Designing a minibinder for a YopX family protein

The target is a YopX family protein from Eubacteriales: MREILFKAKRLDNGEWVEGGCVHQTDYYGKKADKWFIVDGATTEDNDIGFAYEVDPDTVCQYIGLTDKNGVKIFEGDIVDIPGTNRPGIPAAVAYLWEQCQFVISRCGYNPVWLSEYDATKTFVVIGNVHNEEASDGQR

The starting binder has 85 residues: GEEEEELVVRLIIEDENGNEVEVEGTVIQMQNNYLIVEVPDPEDGEYDQFLLKLDPETKKLKALAKFSLKPSGKKKVTVIDIEVQ

Predicted starting complex, target first:
Amino acid sequence: MREILFKAKRLDNGEWVEGGCVHQTDYYGKKADKWFIVDGATTEDNDIGFAYEVDPDTVCQYIGLTDKNGVKIFEGDIVDIPGTNRPGIPAAVAYLWEQCQFVISRCGYNPVWLSEYDATKTFVVIGNVHNEEASDGQR
Amino acid sequence: GEEEEELVVRLIIEDENGNEVEVEGTVIQMQNNYLIVEVPDPEDGEYDQFLLKLDPETKKLKALAKFSLKPSGKKKVTVIDIEVQ
């Protein structure tokens, strides 16, 4: 069974957390719409983990592959791909729903199917689209 | 209203001081074998939410996680039973 894993930013501090994803859709019979990442959901005995409320816009699915340094690659990750970089235009991992495929997306360019790359040998994860751009463009 | 039956879960939770407290919570969401249960927090009177799982083979409920905007410390939680009210 493929590892099913997500990451997202916690609402309380903006830090990334990884784990299972839970969508709370109901609250005493009333509609709700809250998202959580569950850390430690597989603990044994009576110990329990935590489910952190997260920003749903930052929920990123693990694509099942690592980069060349063993770092897990998630949706929205920005990757350095030697020999294919375009100055000032990040290469982001994205999912195209119509093709049911992960792609490398560059603003202004056609997406390229992830399968055309050997991600585990060539990619280096260097960021994520949900990290604030202020870290690069501070004024 | 009273359109639907209400599921109630009894739990033993360990507070910050290590004391065990029996509480009663309400199932607020159930999907497949997973339940979200809301209980009063014995220390501050606010509500906590817990994720529980029903083991389809043993038919036992087990607590997996506490939902929290401000997670603090680990907790130990034992599920006693579930009843319709």
């Amino acid at each position: 069974m493929r590892e099913i894993l997500f990451k997202a930013k916690r609402l309380d501090n903006g830090e990334w957390v990884e784990g299972g994803c839970v969508h709370q859709t109901d609250y005493y019979g009333k509609k709700a719409d809250k998202w959580f990442i569950v850390d430690g959901a597989t603990t044994e005995d009576n110990d329990i983990g935590f489910a952190y409320e997260v920003d749903p816009d930052t929920v990123c699915q693990y694509i099942g592959l690592t980069d060349k340094n063993g770092v897990k690659i998630f949706e929205g990750d920005i990757v350095d791909i030697p020999g294919t970089n375009r100055p000032g235009i990040p290469a982001a991992v994205a999912y195209l729903w119509e093709q049911c495929q992960f792609v490398i997306s560059r603003c202004g360019y056609n997406p390229v199917w992830l399968s055309e790359y050997d991600a585990t040998k060539t990619f280096v994860v260097i960021g994520n689209v949900h990290n604030e751009e202020a870290s690069d463009g501070q004024r | 209203g009273e359109e639907e039956e209400e599921l109630v879960v009894r739990l033993i939770i360990e507070d910050e001081n290590g004391n065990e407290v029996e509480v009663e919570g309400t199932v607020i969401q159930m999907q497949n074998n997973y339940l979200i249960v809301e209980v009063p927090d014995p220390e501050d009177g606010e509500y906590d939410q817990f994720l529980l799982k029903l083991d389809p083979e043993t038919k036992k409920l087990k607590a997996l996680a506490k939902f929290s905007l401000k997670p603090s410390g680990k907790k130990k939680v034992t599920v006693i039973d579930i009843e319709v009210q």

All structures and binding effects here come from computation rather than measurement.

The first mutant has glutamine in place of Lys66, whose backbone hydrogen-bonds to the target's Gly49 and Ala51, and glutamate in place of Leu69, a loop residue grazing the target's Asp12 and Glu53. Which way would binding move? Probably nowhere; the prediction stays about flat. Gln66 keeps both bonds, which need no particular side chain, and Glu69 finds no steady partner. The starting design remains the running best.

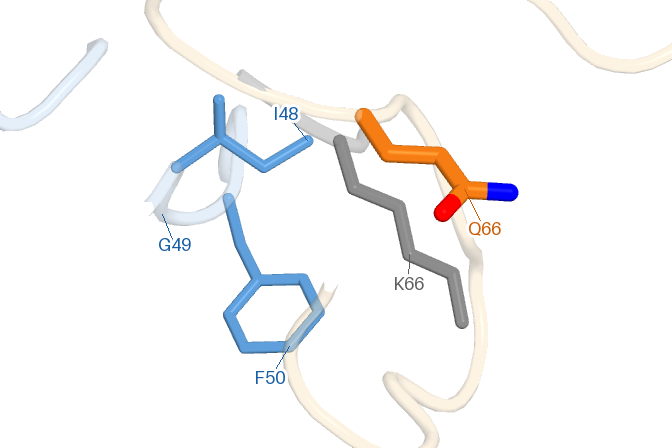
Glutamine (orange, new) in place of the binder's Lys66 (gray, old), beside the target's Ile48, Gly49 and Phe50 (blue). Dashes in these pictures mark polar contacts in a single prediction; the description keeps to bonds found in a majority of the models.

The next mutant pairs glutamine in place of Lys66 with valine in place of Ser68, on the same strand, whose backbone bonds to the target's Ala51. Do these changes do anything to binding? Yes, they are predicted to strengthen it greatly, and both enter the running best. The backbone bonds persist, Gln66 now touches the target's Phe50, and Val68 rests against its Phe50 and Tyr52. Valine suits strands and offers these rings a nonpolar surface, a plausible source of the gain, though it is not tested alone.

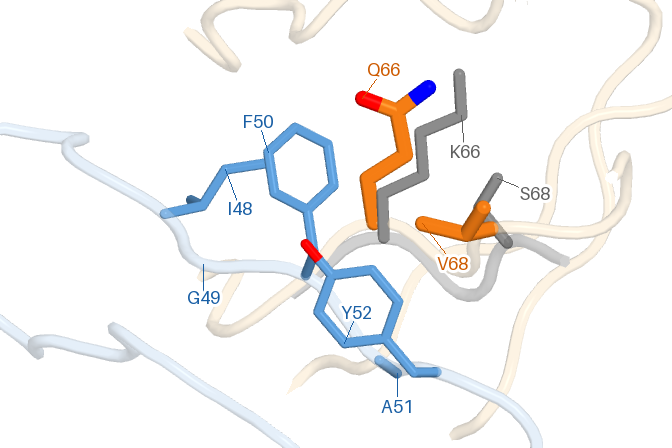
Glutamine and valine in place of Lys66 and Ser68, with target residues Ile48 through Tyr52.

The binder's Lys76, on a strand, now bonds to the backbone of the target's Ile48 and lies against that residue and Phe50. Does binding survive histidine in place of Lys76 intact? No, it weakens sharply in the prediction. His76 only brushes the target's Asn46 and Asp47. Its stiff ring may fit poorly beside this target loop.

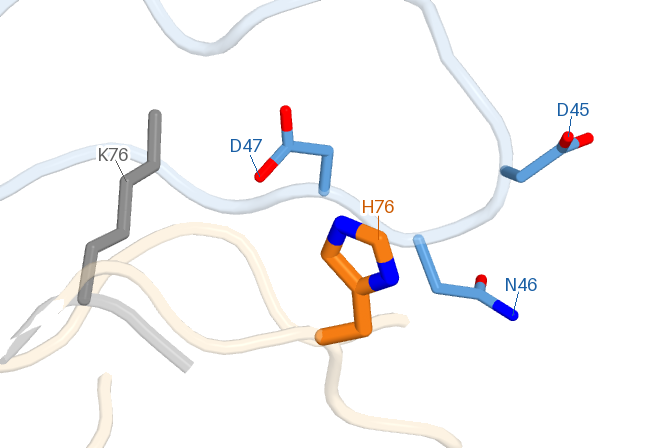
Histidine in place of Lys76 near the target's Asp45, Asn46 and Asp47, with the old binder laid onto the new pose.

The binder's Phe67, between the two adopted changes, sits against the target's Phe36 and Ala51. Should asparagine in place of Phe67 go into an affinity-maturation round? No; it seems to undermine predicted binding severely. No reliable bound arrangement emerges, perhaps because a small polar amide cannot cover this hydrophobic patch.

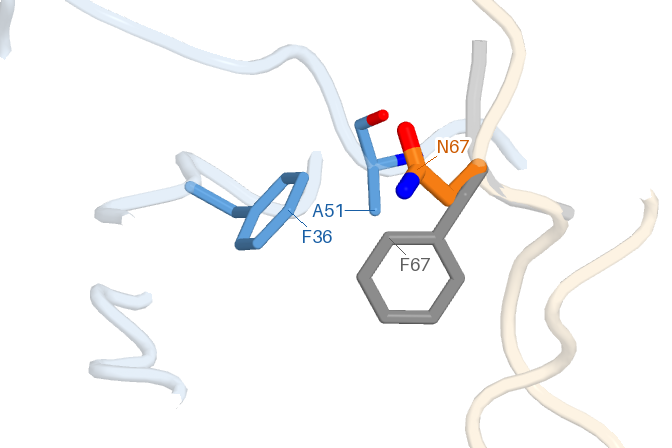
Asparagine in place of Phe67, with the target's Phe36 and Ala51.

The binder's strand residue Val79 makes only glancing contact with the target's Asn46 and Ile48. Does tyrosine in place of Val79 deserve priority when choosing binders to make? No, predicted binding falls. The larger ring merely skims Asn46, so its bulk apparently buys nothing, though these faint contacts do not explain the decline.

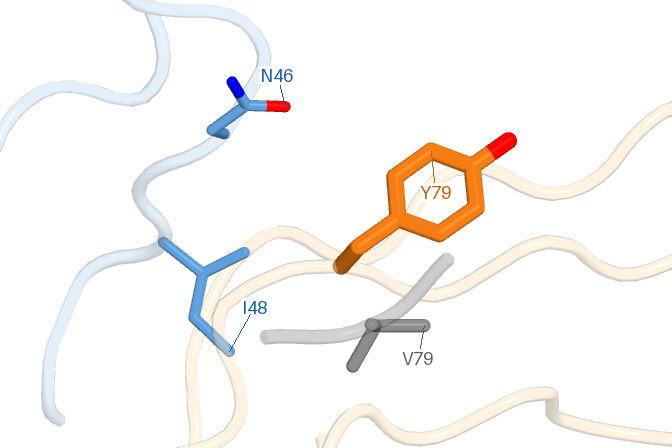
Tyrosine in place of Val79, with the target's Asn46 and Ile48.

The binder's Lys62, another strand residue, leans on the target's Thr43. Does histidine in place of Lys62 favor or disfavor binding? The computation strongly disfavors it. His62 holds no lasting contact with the target. Lysine's reach and positive charge may suit this acidic target loop better.

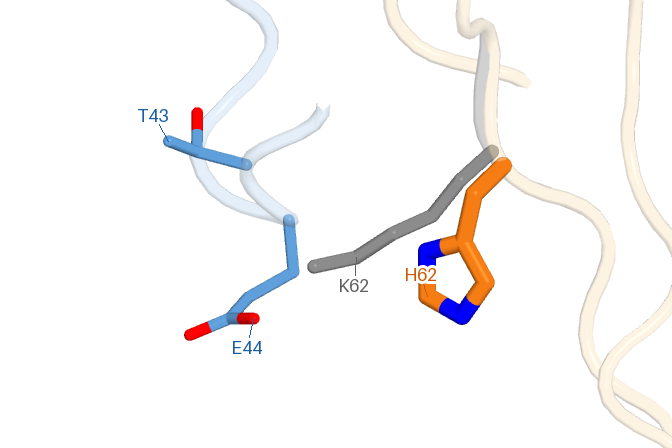
Histidine in place of Lys62, with the target's Thr43 and Glu44.

From its strand, the binder's Gln29 hydrogen-bonds to the backbone of the target's His23, Thr25 and Asp26, makes a further bond to Thr25 and touches Gln24. If the running best acquires glutamate in place of Gln29, which way would binding move? Downward, the prediction says. Glu29 keeps the bonds to Thr25 and Asp26 but loses the one to His23. A likely reason is that glutamine can both donate and accept hydrogen bonds, whereas charged glutamate only accepts.

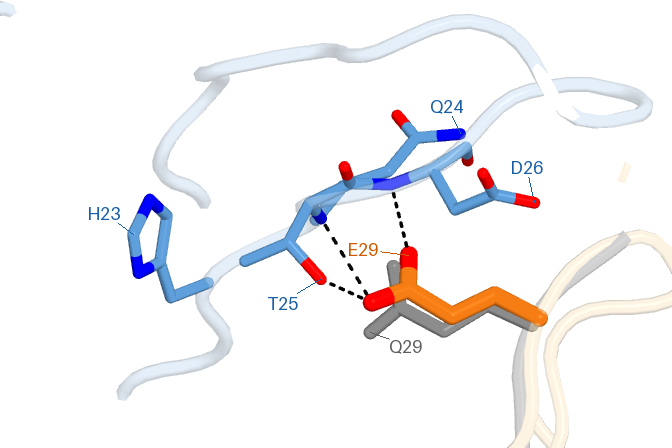
Glutamate in place of Gln29, with the target's His23, Gln24, Thr25 and Asp26.

Next door, the binder's Ile28 nestles against the target's Tyr27 and Tyr28. Does valine in place of Ile28 do anything to binding? Yes, it is predicted to weaken it. Val28 still meets both rings, while a bond from the binder's Gln31 to the target's Thr25 disappears. The contacts leave the cause unclear.

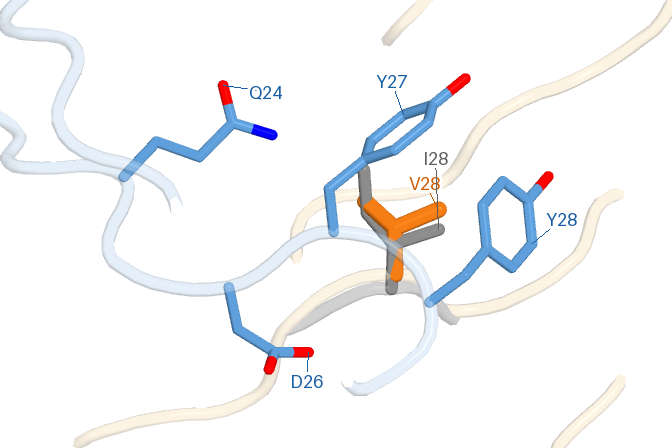
Valine in place of Ile28, with the target's Gln24, Asp26, Tyr27 and Tyr28.

The binder's Phe67 still covers the target's Phe36 and Ala51. Does binding survive leucine in place of Phe67 intact? Yes, it is predicted to improve, and Leu67 joins the running best. Leucine keeps only the Phe36 contact, but the binder's Val68 gains a backbone bond to the target's Glu53, its Leu51 reaches the target's Val22, and its Gln49 bonds to the target's Gln24. Unlike asparagine, leucine stays hydrophobic, and its smaller size may let the strands settle together.

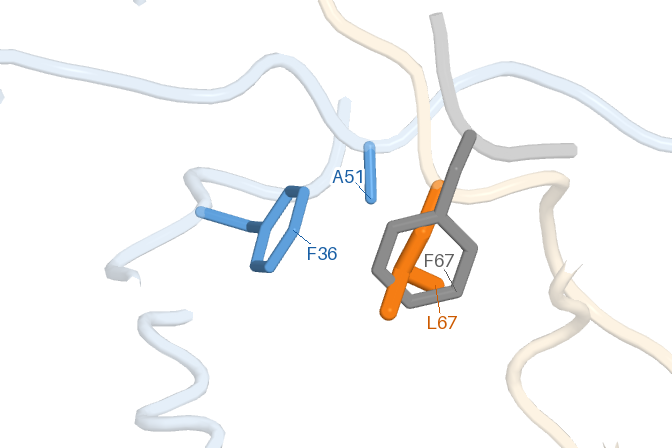
Leucine in place of Phe67, with the target's Phe36 and Ala51.

On the same strand, the binder's Leu64 makes a backbone bond with the target's Gly49. Should phenylalanine in place of Leu64 go into affinity maturation? No; predicted binding drops steeply. Phe64 keeps the bond and even adds contact with the target's Val38, so the contacts do not account for the loss. The ring may be awkward to accommodate.

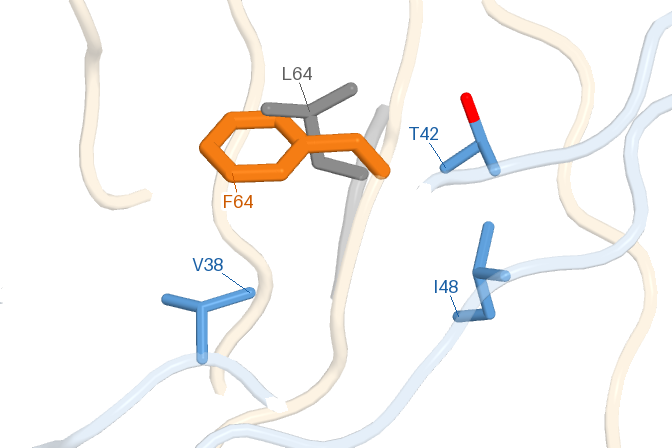
Phenylalanine in place of Leu64, with the target's Val38, Thr42 and Ile48.

Another mutant has threonine in place of both Ile28, which lies against the target's Tyr27 and Tyr28, and Ser72, a loop residue grazing the target's Phe50. Is this one to prioritize? Not particularly; predicted binding is about unchanged, and the running best stands. Thr28 leaves the tyrosines and just brushes the target's Asp26, while Thr72 still grazes Phe50. The binder's Gln49 picks up the target's Tyr27, which may compensate. Alongside the valine result, this suggests no simple size rule at position 28.

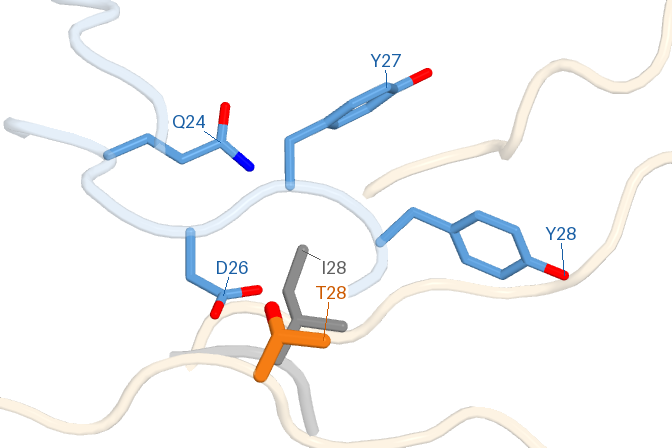
Threonine in place of Ile28, with the target's Gln24, Asp26, Tyr27 and Tyr28.

The binder's Val68 and loop residue Pro71 both press on the target's Phe50 and Tyr52, and Val68 makes backbone bonds to the target's Ala51 and Glu53. Does glutamate in place of Val68, with arginine in place of Pro71, favor binding? It heavily disfavors it in the prediction. Glu68 loses the packing and both bonds, and Arg71 has no stable contact. Charged side chains probably cover these rings poorly, though either change could be responsible.

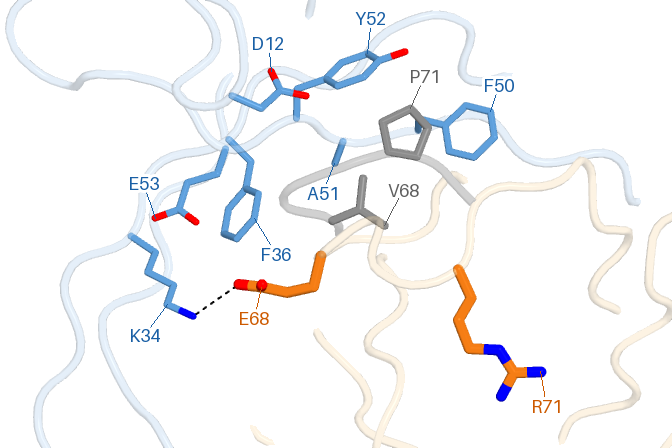
Glutamate and arginine in place of Val68 and Pro71, with target residues including Phe50, Ala51, Tyr52 and Glu53.

The binder's Ala65, on the strand that pairs with the target, touches the target's Phe50. With tyrosine in place of Ala65, which way would binding move? Far downward, by prediction. Tyr65 contacts the target's Val38, Gly49 and Phe50, but the binder shifts, and its Leu69 leaves the target's Leu11 and Asp12. There is probably too little room for a large side chain.

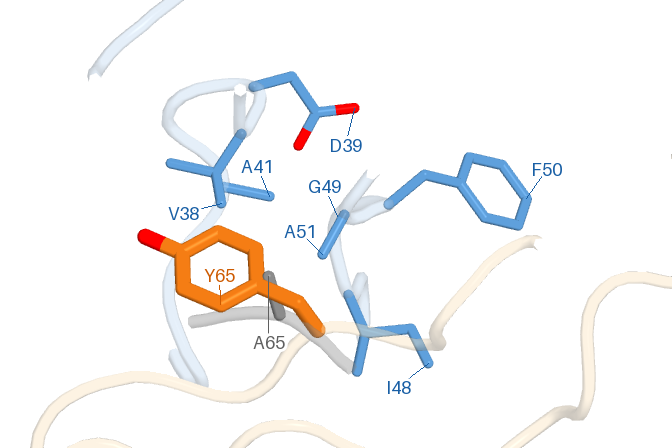
Tyrosine in place of Ala65, with target residues including Val38, Gly49 and Phe50.

Both Ala65 and Ser72 of the binder meet the target's Phe50, the serine only faintly. Does lysine in place of Ala65, with leucine in place of Ser72, do anything to binding? Yes, predicted binding weakens drastically, and the binder cannot be placed with confidence. Crowding at position 65 would agree with the tyrosine result, but the leucine may contribute.

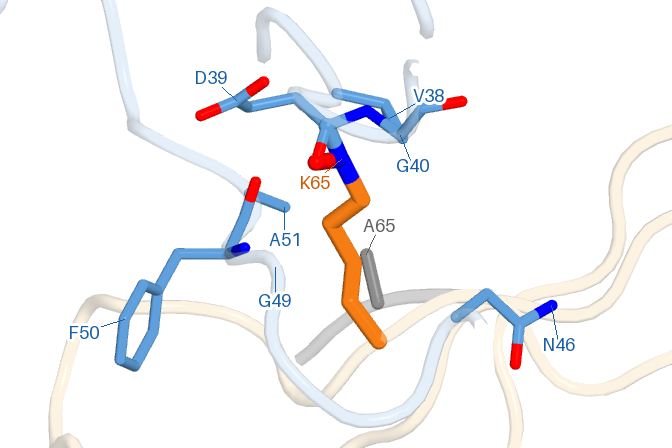
Lysine in place of Ala65, with target residues including Val38, Asp39, Gly49 and Phe50.

The binder's Gln29 currently bonds to the target's His23 and Thr25 and rests on its Gln24. Does binding survive arginine in place of Gln29 intact? No, the prediction is far weaker and yields no trustworthy complex. With both charges faring worse, this site appears to prefer a neutral amide of glutamine's length.

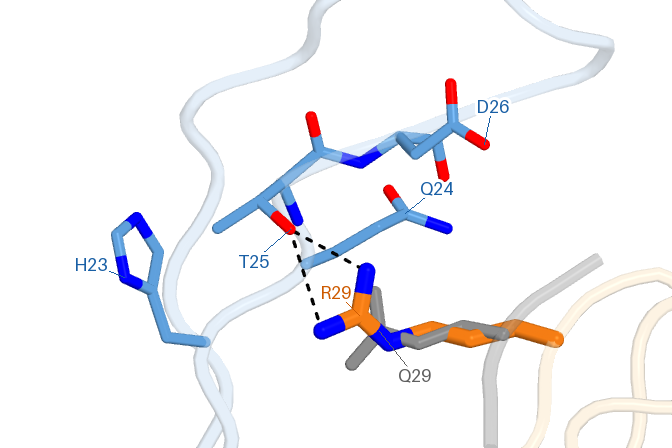
Arginine in place of Gln29, with the target's His23, Gln24, Thr25 and Asp26.

The binder's own Phe50, on a strand, lies against the target's Ile48, and its Gln66 makes backbone bonds to the target's Gly49 and Ala51. Should lysine in place of Phe50, with valine in place of Gln66, go into affinity maturation? No; the pair seems to damage predicted binding badly, leaving no dependable pose. Losing the hydrophobic partner for Ile48 is a plausible cause, but the changes are not tested separately.

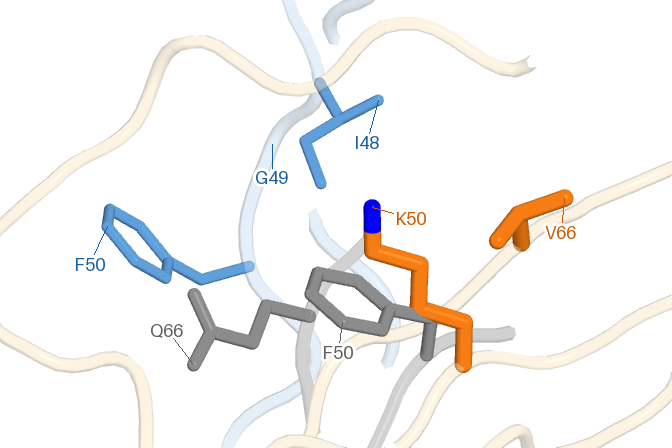
Lysine and valine in place of the binder's Phe50 and Gln66 near the target's Ile48, Gly49 and Phe50, with the mutant laid onto the earlier design's pose.

In the running best, Lys76 now touches the target's Asn46 and forms a salt bridge with its Asp47. Does serine in place of Lys76 deserve priority? Not especially; computed binding stays about level, so lysine is kept. Ser76 hydrogen-bonds to Asp47, suggesting that a small polar group can stand in for the charge, as histidine did not in an earlier design.

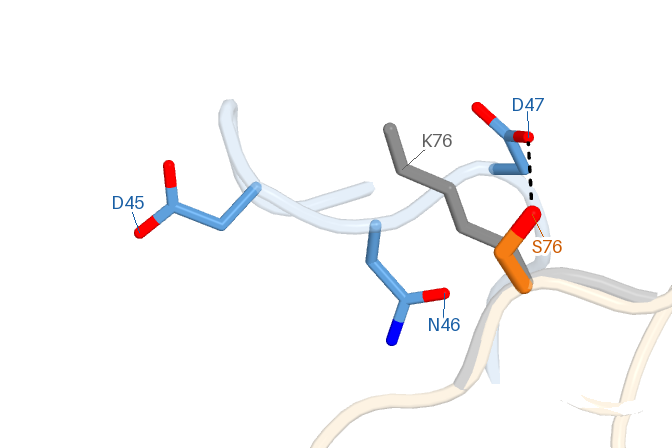
Serine in place of Lys76, with the target's Asp45, Asn46 and Asp47.

The best design overall carries Gln66, Leu67 and Val68. It has a confidently modelled interface and is predicted to bind far better than the start: GEEEEELVVRLIIEDENGNEVEVEGTVIQMQNNYLIVEVPDPEDGEYDQFLLKLDPETKKLKALAQLVLKPSGKKKVTVIDIEVQ

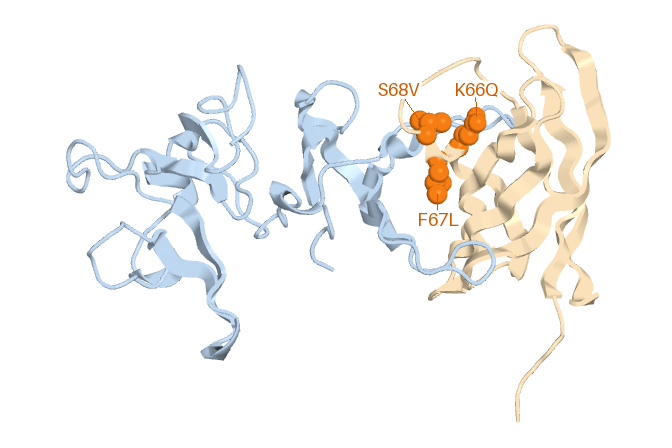
The final complex, with the target pale blue, the binder pale orange and side chains that differ from the start as orange spheres.

The predictions favor a binder whose strand at positions 64 to 68 pairs, backbone to backbone, with the target's Gly49, Ala51 and Glu53. Along it they favor leucine at 64, a small side chain at 65, a moderately sized hydrophobic one at 67 against the target's Phe36, and nonpolar residues at 68 and 71 over the target's Phe50 and Tyr52. Position 66 accommodates lysine or glutamine.

Around that strand, they favor keeping the binder's Gln29 for the target's His23 and Thr25, and its Lys62 near the acidic loop. Lysine or serine at 76 suits the target's Asp47. The best design also keeps its Phe50 against the target's Ile48, and its Ile28 and Glu38 against the target's Tyr27 and Tyr28, though the need for these contacts is less firmly established.

They disfavor charge at 29, asparagine at 67, the charged pair at 68 and 71, histidine at 62 or 76, valine at 28, and bulky rings at 64, 65 or 79, even where a ring adds contacts.